# Editing a minibinder against an Acinetobacter monooxygenase

The target is an antibiotic biosynthesis monooxygenase from Acinetobacter.

Target sequence: MFIAIYRFKIHVGMEADFIRAWKVRTEGIYLLLGSLGSRLHKETKTDDYIGYAQWPTQEIWENTQFNLLNSDTYPDYKKAGEMMKKTIKHSETILELEVEADYLHKFPFAFI

Starting binder: QKLLYKFDSAEEVKERIAQAMYLYGERKFDENPGASLDEVADEAVKYVKRVTGQDFSDATLRELFRKFFAKAEEIRAQQ

Folding the sequences together gives this model.
Amino acid sequence: MFIAIYRFKIHVGMEADFIRAWKVRTEGIYLLLGSLGSRLHKETKTDDYIGYAQWPTQEIWENTQFNLLNSDTYPDYKKAGEMMKKTIKHSETILELEVEADYLHKFPFAFI
Amino acid sequence: QKLLYKFDSAEEVKERIAQAMYLYGERKFDENPGASLDEVADEAVKYVKRVTGQDFSDATLRELFRKFFAKAEEIRAQQ
């Protein structure tokens, strides 16, 4: 399992708009692009946000066609992408990781 | 480029749809705390059908949403 970690620096006062747009965009990434899930974090000692994303492999993450979410076919995701771009002052992939051992408590789909 | 948007089984597709409807529901309740679960369920069903083009019935998707959302809220309340 591959993990990508992102740093987001957000324009002052646009944090709520960023978070809302990130949620919508992330739903599209999960539904359409094969992501295994994501989490957004507020870094406790800075103004920055840290994104965590799980993918089946690094190759799938590198080869994902994120352009699909910017098309007129998916107006909700296109709008969210535009809002993210507007709210983000700077973004960077800061870590690319392979899971070596996994002791996290998983959200159980078995309850469905 | 390859996209991983095709899944191996109908069960896997249902699980991803259920999780996506749950995330949609959380976002909608954040926007409108007074919304009813039934209203949000109807919206969530329309959302995932529009996006995925999946041929599951509305009744199937509403039941998946209600079961998943109710269980997730139960787990959250125990924290």
């Amino acid at each position: 399992m591959f993990i990508a970690i992102y740093r987001f620096k957000i324009h002052v006062g646009m944090e709520a708009d960023f978070i809302r747009a990130w949620k919508v965009r992330t739903e599209g990434i999960y539904l359409l692009l094969g992501s295994l899930g994501s989490r957004l974090h507020k870094e406790t000692k800075t103004d920055d946000y840290i994104g965590y994303a799980q993918w089946p492999t690094q190759e799938i993450w590198e080869n994902t066609q994120f352009n699909l979410l910017n098309s007129d076919t998916y107006p909700d995701y296109k709008k969210a992408g535009e809002m993210m771009k507007k709210t983000i002052k700077h973004s960077e992939t800061i870590l690319e990781l392979e899971v070596e051992a996994d002791y996290l408590h998983k959200f159980p789909f078995a309850f469905i | 480029q390859k996209l991983l948007y095709k899944f191996d089984s109908a069960e896997e597709v249902k699980e991803r749809i259920a999780q996506a409807m749950y995330l949609y529901g959380e976002r909608k309740f954040d926007e409108n705390p007074g919304a009813s679960l039934d209203e949000v369920a109807d919206e969530a069903v329309k959302y995932v059908k529009r996006v995925t083009g999946q041929d599951f019935s509305d009744a199937t998707l509403r039941e998946l949403f209600r079961k998943f959302f109710a269980k997730a809220e139960e787990i959250r309340a125990q924290q």

All structures and binding outcomes here are computed, not measured.

## Step 1: R27W and I75K

Carrying R27W and I75K, the modelled complex appears far less stable than the starting design, which remains the incumbent. In binder helix 1, Arg27 forms a salt bridge with target Glu27 and rests against target Val24. In helix 3, binder Ile75 meets target Phe107 and Phe111. The variant cannot be placed reliably, but losing a charge pair and putting lysine among aromatic rings could both hurt.

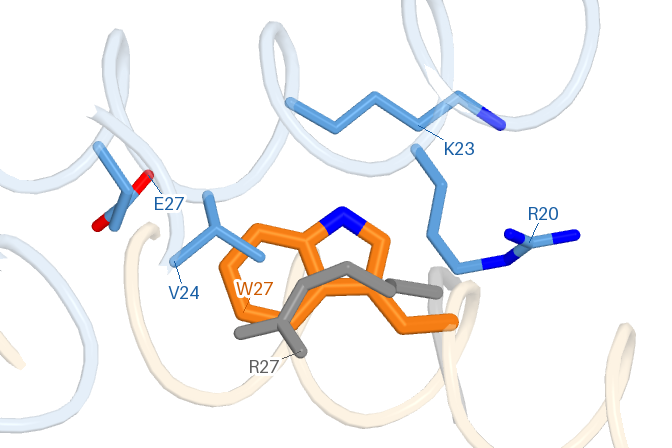
R27W near target Arg20, Lys23, Val24 and Glu27, with the old side chain gray, the new one orange and target residues blue. Throughout, dashed lines are the polar contacts of just the one model drawn; some don't hold up in repeat predictions, and the text doesn't count them.

## Step 2: L4P and Y24K

Consider L4P with Y24K: together they hurt predicted binding. Leu4, in the binder's N-terminal loop, grazes target Leu32 and Leu33, while Tyr24 in binder helix 1 just reaches target Glu27. These faint contacts do not explain the loss, and the variant's placement is uncertain.

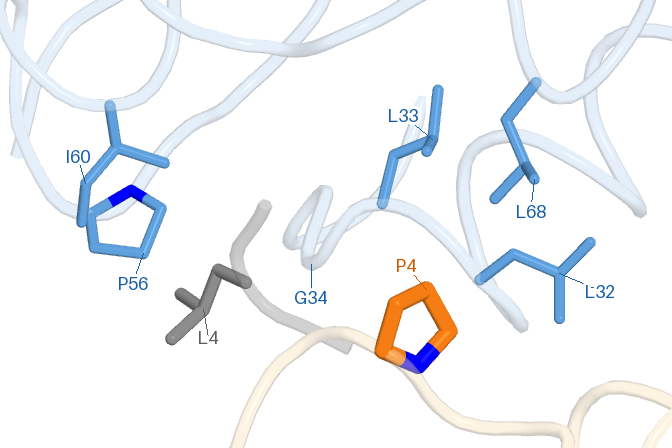
L4P, overlaid on the earlier pose, near target Leu32, Leu33 and Leu68.

## Step 3: Y5L and R27F

Built into the incumbent, Y5L and R27F greatly loosen predicted binding. The binder's loop residue Tyr5 only brushes target Leu32, Leu33 and Gly34. No dependable pose emerges, but phenylalanine, like tryptophan, cannot replace the salt bridge to target Glu27, which suggests a shared cause.

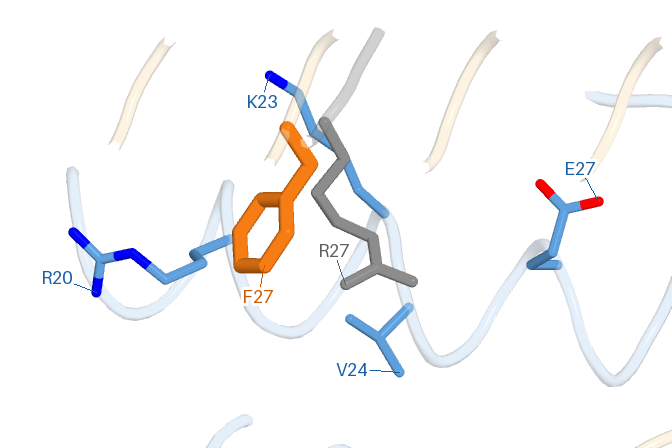
R27F near target Lys23, Val24 and Glu27.

## Step 4: K2Y and Y24N

Prediction places K2Y with Y24N below the incumbent. Lys2 in the binder's loop has no lasting target contact, and the variant's position is unresolved. Replacing binder Tyr24 again accompanies a loss, hinting that its ring matters, although neither step isolates it.

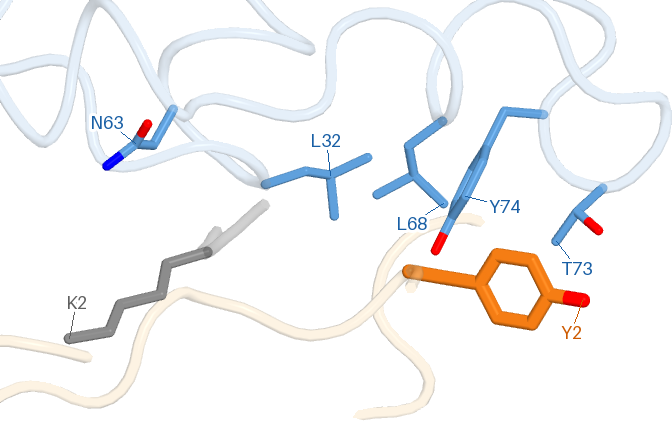
K2Y, overlaid on the earlier pose, near target Leu32, Leu68 and Tyr74.

## Step 5: L4P and F7Y

Predicted binding after L4P and F7Y is greatly improved, and both edits carry forward. In the binder's loop, Phe7 only skims target Tyr30 and Leu31. Its replacement, Tyr7, hydrogen-bonds to the backbone of target Tyr30, Leu31 and Gly34, and nestles against the latter two. Binder Pro4 settles onto target Leu32.

Elsewhere, binder Tyr5, Arg50 and Thr52 gain contacts with target Ile60, Thr73 and Leu31, respectively, while binder helix 3 loses some packing. The added hydroxyl plausibly anchors a loop that proline stiffens, but the edits share the credit.

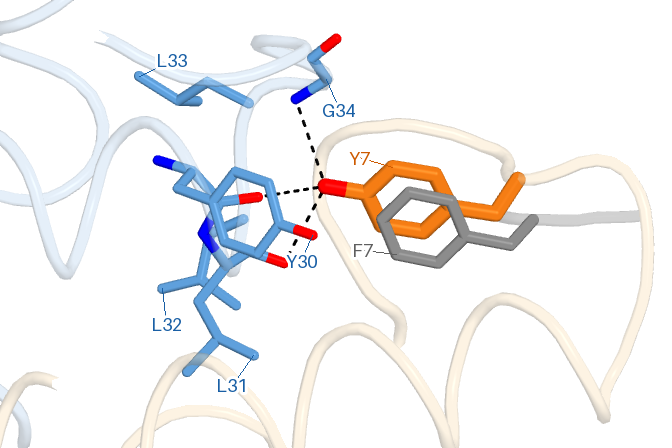
F7Y beside the target stretch from Tyr30 to Gly34.

## Step 6: L23I and F68M

With L23I and F68M, the computed complex looks much less stable than the new incumbent. Leu23 in binder helix 1 grazes target Glu27, and Phe68 in binder helix 3 now has no steady target partner. The variant has no trustworthy pose, and the contacts leave this large loss unexplained.

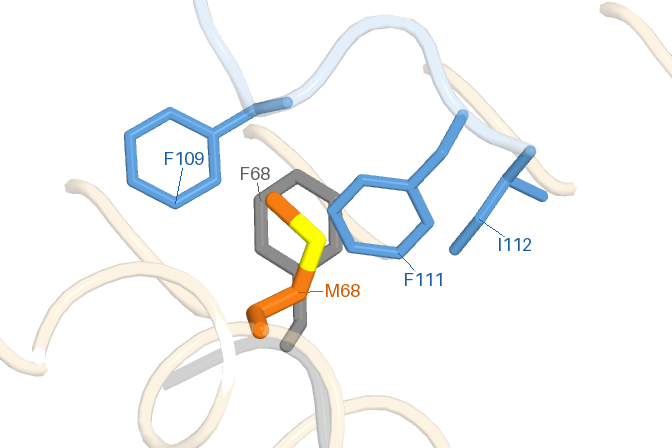
F68M near target Phe109, Phe111 and Ile112.

## Step 7: L3F, Y47W and E74A

Take L3F, Y47W and E74A: they help predicted binding, and all join the incumbent. In the binder's loop, Phe3 covers target Leu31 and Leu32, where leucine hardly reached the latter. In binder helix 2, Trp47 gives up tyrosine's hydrogen bond to target Tyr74, but still lies against that ring and target Leu31, and adds target Glu27. Position 74 in binder helix 3 makes no steady contact either way.

Binder Pro4, Tyr24 and Glu31 also gain packing. Larger rings may bury the target's leucine patch more fully, though no edit is tested alone.

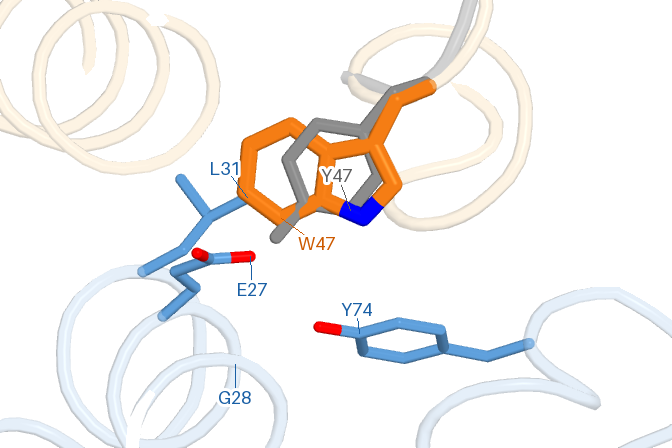
Y47W near target Glu27, Leu31 and Tyr74.

## Step 8: R27K and D30Q

Introduced into the incumbent, R27K and D30Q sharply weaken predicted binding. Binder Arg27 and Asp30 form salt bridges from helix 1 to target Glu27 and Lys23, respectively. Glutamine removes one charge, and lysine keeps the other but lacks arginine's reach and broad guanidinium group. Either could matter, as the variant cannot be positioned confidently.

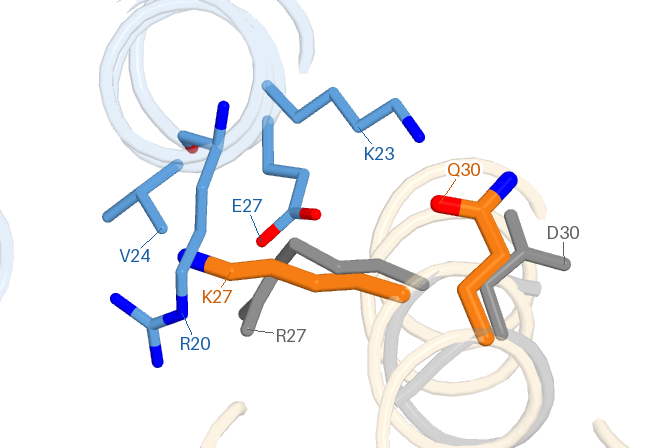
R27K and D30Q, overlaid on the earlier pose, near target Lys23 and Glu27.

## Step 9: Q1R, R27N and R50L

Modelling ranks Q1R, R27N and R50L far below the incumbent. At the binder's tip, Arg1 turns a faint contact with target Thr73 into a hydrogen bond, while Leu50 in helix 2 largely loses arginine's packing on that threonine. Binder Asn27 hydrogen-bonds to target Glu27, but a neutral amide is probably a poor substitute for the salt bridge.

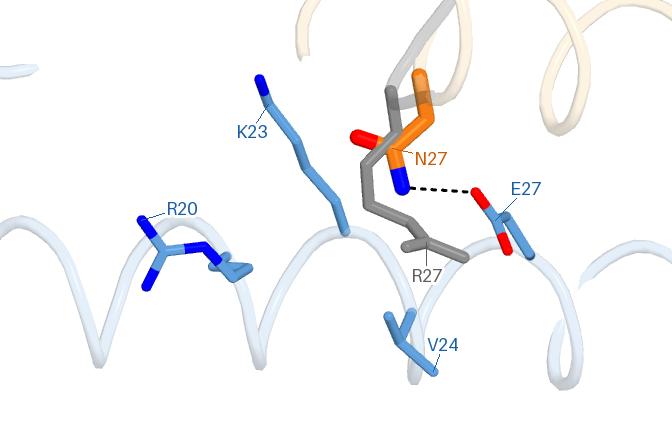
R27N near target Lys23, Val24 and Glu27.

## Step 10: L23Y and R27G

After L23Y and R27G, expected binding is greatly reduced. Binder Tyr23 gains a hydrogen bond to the backbone of target Phe111, but Gly27 keeps none of arginine's contacts. The bridge from binder Asp30 to target Lys23 also disappears, suggesting that the damage spreads along helix 1.

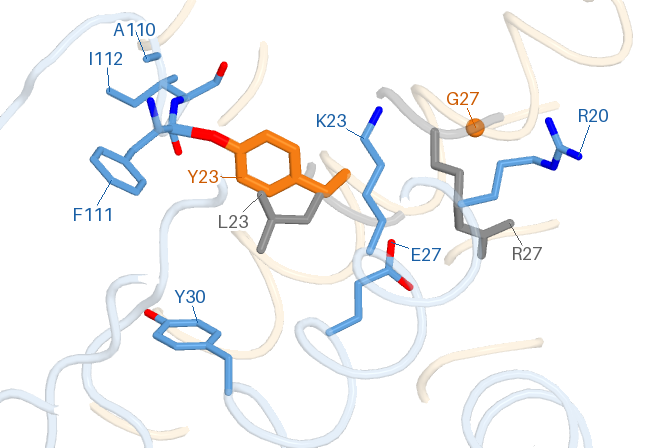
R27G and L23Y near target Lys23, Glu27, Tyr30 and Phe111.

## Step 11: Q1E, A20L and W47Y

Bearing Q1E, A20L and W47Y, the modelled complex appears far less stable than the incumbent. Binder Glu1 loses a faint touch on target Thr73. In binder helix 1, Leu20 keeps alanine's contact with target Leu31 and adds target Glu27. Binder Tyr47 hydrogen-bonds to target Glu27 and Tyr77, but leaves target Leu31 and Tyr74. The new bonds may not repay the lost packing, or leucine may crowd a site suited to alanine.

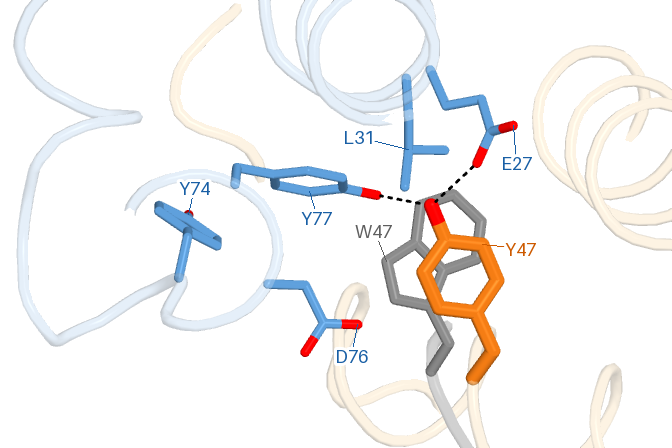
W47Y near target Glu27, Leu31, Tyr74 and Tyr77.

## Step 12: A20W, T52Y and K71V

Now consider A20W, T52Y and K71V, which badly hurt predicted binding. Binder Ala20 and Thr52, from helices 1 and 2, both sit against target Leu31, while Lys71 in binder helix 3 skims target Ala110 and Phe111. Bulky rings could overfill the space around the leucine, though there is no reliable pose to confirm it.

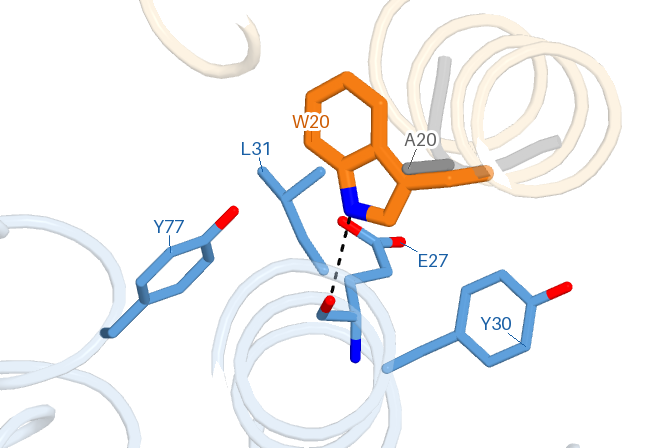
A20W near target Glu27, Tyr30, Leu31 and Tyr77.

## Step 13: P4L, Y7F and I17V

Added to the incumbent, P4L, Y7F and I17V loosen predicted binding. Binder Leu4 remains well engaged, meeting target Leu33, Leu68 and Leu69, and position 17 in binder helix 1 grazes target Leu31 either way. Binder Phe7, however, loses all of tyrosine's hydrogen bonds to the target backbone. This supports a role for the hydroxyl without isolating it.

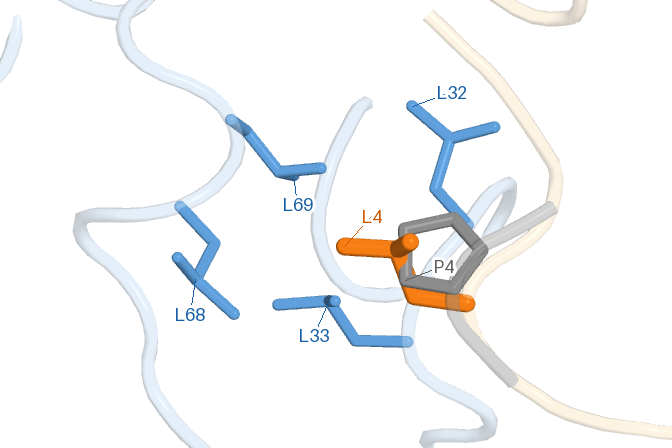
P4L near target Leu32, Leu33, Leu68 and Leu69.

## Step 14: Y7K, R27K and K71V

The prediction puts Y7K, R27K and K71V far below the incumbent. The variant's placement is unclear. Flexible lysines probably reproduce neither binder Tyr7's hold on the target backbone nor binder Arg27's fit against target Val24 and Glu27. K71V, also present in an earlier loss, may contribute.

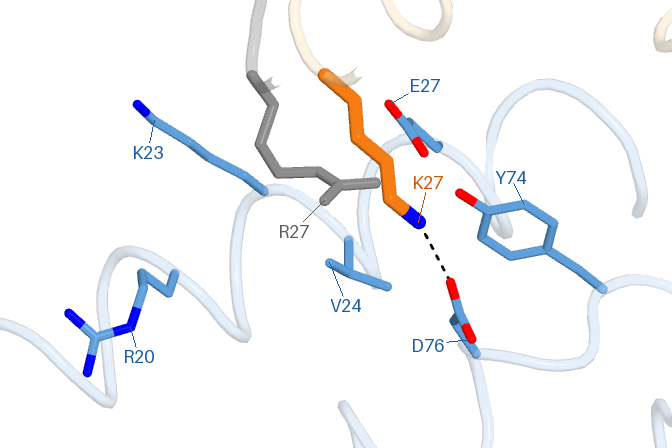
R27K near target Lys23, Val24 and Glu27.

## Step 15: F3Y, Y24F and V51I

Computed binding after F3Y, Y24F and V51I is reduced. Binder Tyr3 keeps target Leu32 but loses target Leu31, and binder Phe24 only brushes target Glu27, where tyrosine packed. In binder helix 2, Ile51 keeps target Tyr74 and trades target Leu32 for Leu31. Even conservative changes seem able to disturb this fit.

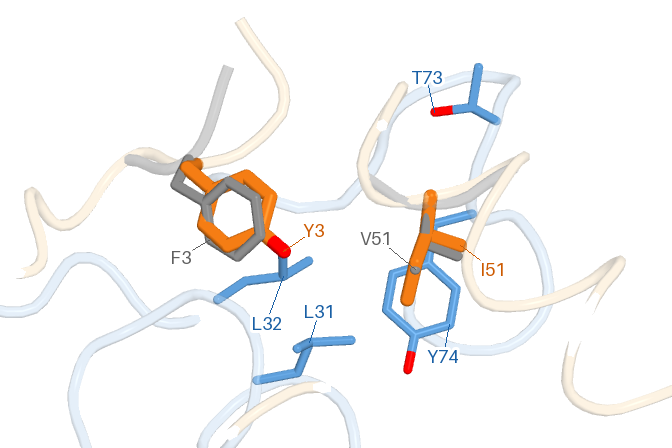
V51I and F3Y near target Leu31, Leu32 and Tyr74.

## Step 16: P4V, L23N and W47R

With P4V, L23N and W47R, the predicted complex is much less stable than the incumbent. Binder Val4 loses proline's contacts with target Leu33 and Leu68, and binder Asn23 finds no steady partner. Binder Arg47 forms salt bridges with target Glu27 and Asp76 but abandons target Leu31 and Tyr74. The new charge pairs apparently cannot offset the combined loss of nonpolar contact.

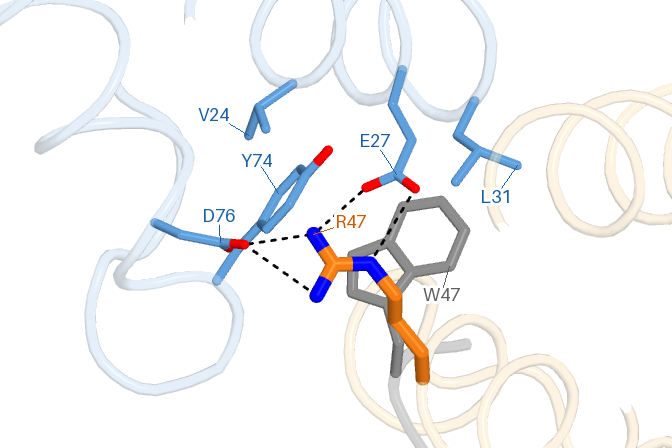
W47R near target Glu27, Leu31, Tyr74 and Asp76.

## Step 17: L23M, E26R and D30E

Turn to L23M, E26R and D30E, all in binder helix 1: they help predicted binding and are kept. Where leucine only grazed target Glu27, Met23 lies across target Thr26, Glu27, Tyr30 and Phe109. Binder Glu30 preserves the bridge to target Lys23, and binder position 26 has no steady contact before or after. Binder Val51 loses touch with target Leu32. Methionine's flexible reach is a plausible source of the gain, though its share is not isolated.

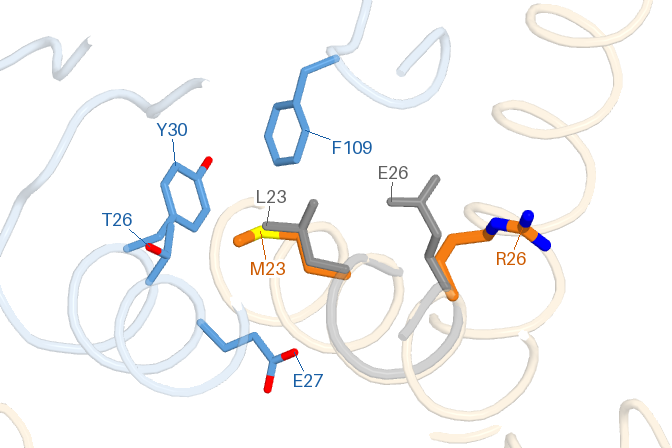
L23M and E26R near target Thr26, Glu27, Tyr30 and Phe109.

## The resulting design

The best design carries L3F, L4P, F7Y, L23M, E26R, D30E, Y47W and E74A. It is predicted to bind far better than the start, with a confidently modelled interface.

Final binder: QKFPYKYDSAEEVKERIAQAMYMYGRRKFEENPGASLDEVADEAVKWVKRVTGQDFSDATLRELFRKFFAKAEAIRAQQ

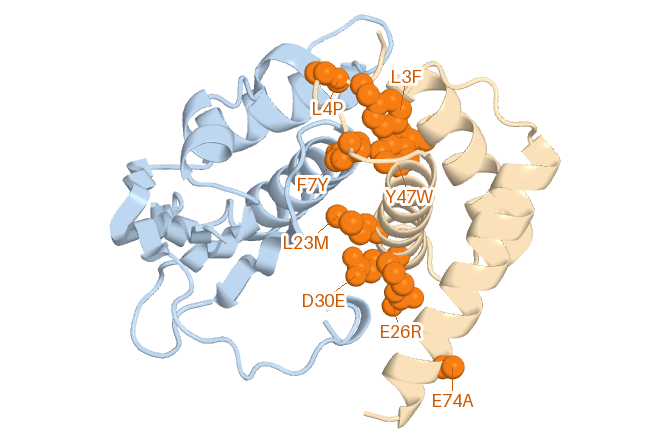
The final complex, with the target pale blue, the binder pale orange and side chains that differ from the start as orange spheres.

## What this target wants

Because edits always come in groups, preferences at single positions are inferences. The predictions favor close nonpolar packing around target Leu31, Leu32 and Tyr74, supplied by binder Phe3, Pro4 and Trp47 alongside the compact Ala20, Val51 and Thr52. They also favor tyrosine at binder position 7, hydrogen-bonding to the target backbone, and a long, flexible nonpolar chain at position 23, reaching target Tyr30 and Phe109.

Along the target's charged helix, the models favor complementary partners: binder Arg27 for target Glu27, and an acidic residue at binder position 30 for target Lys23.

The predictions argue against replacing binder Arg27, even with lysine, since every such variant fares far worse. They also disfavor bulk at binder positions 20 and 52, losing the tyrosines at 7 and 24, and trading Trp47's packing for extra polar bonds.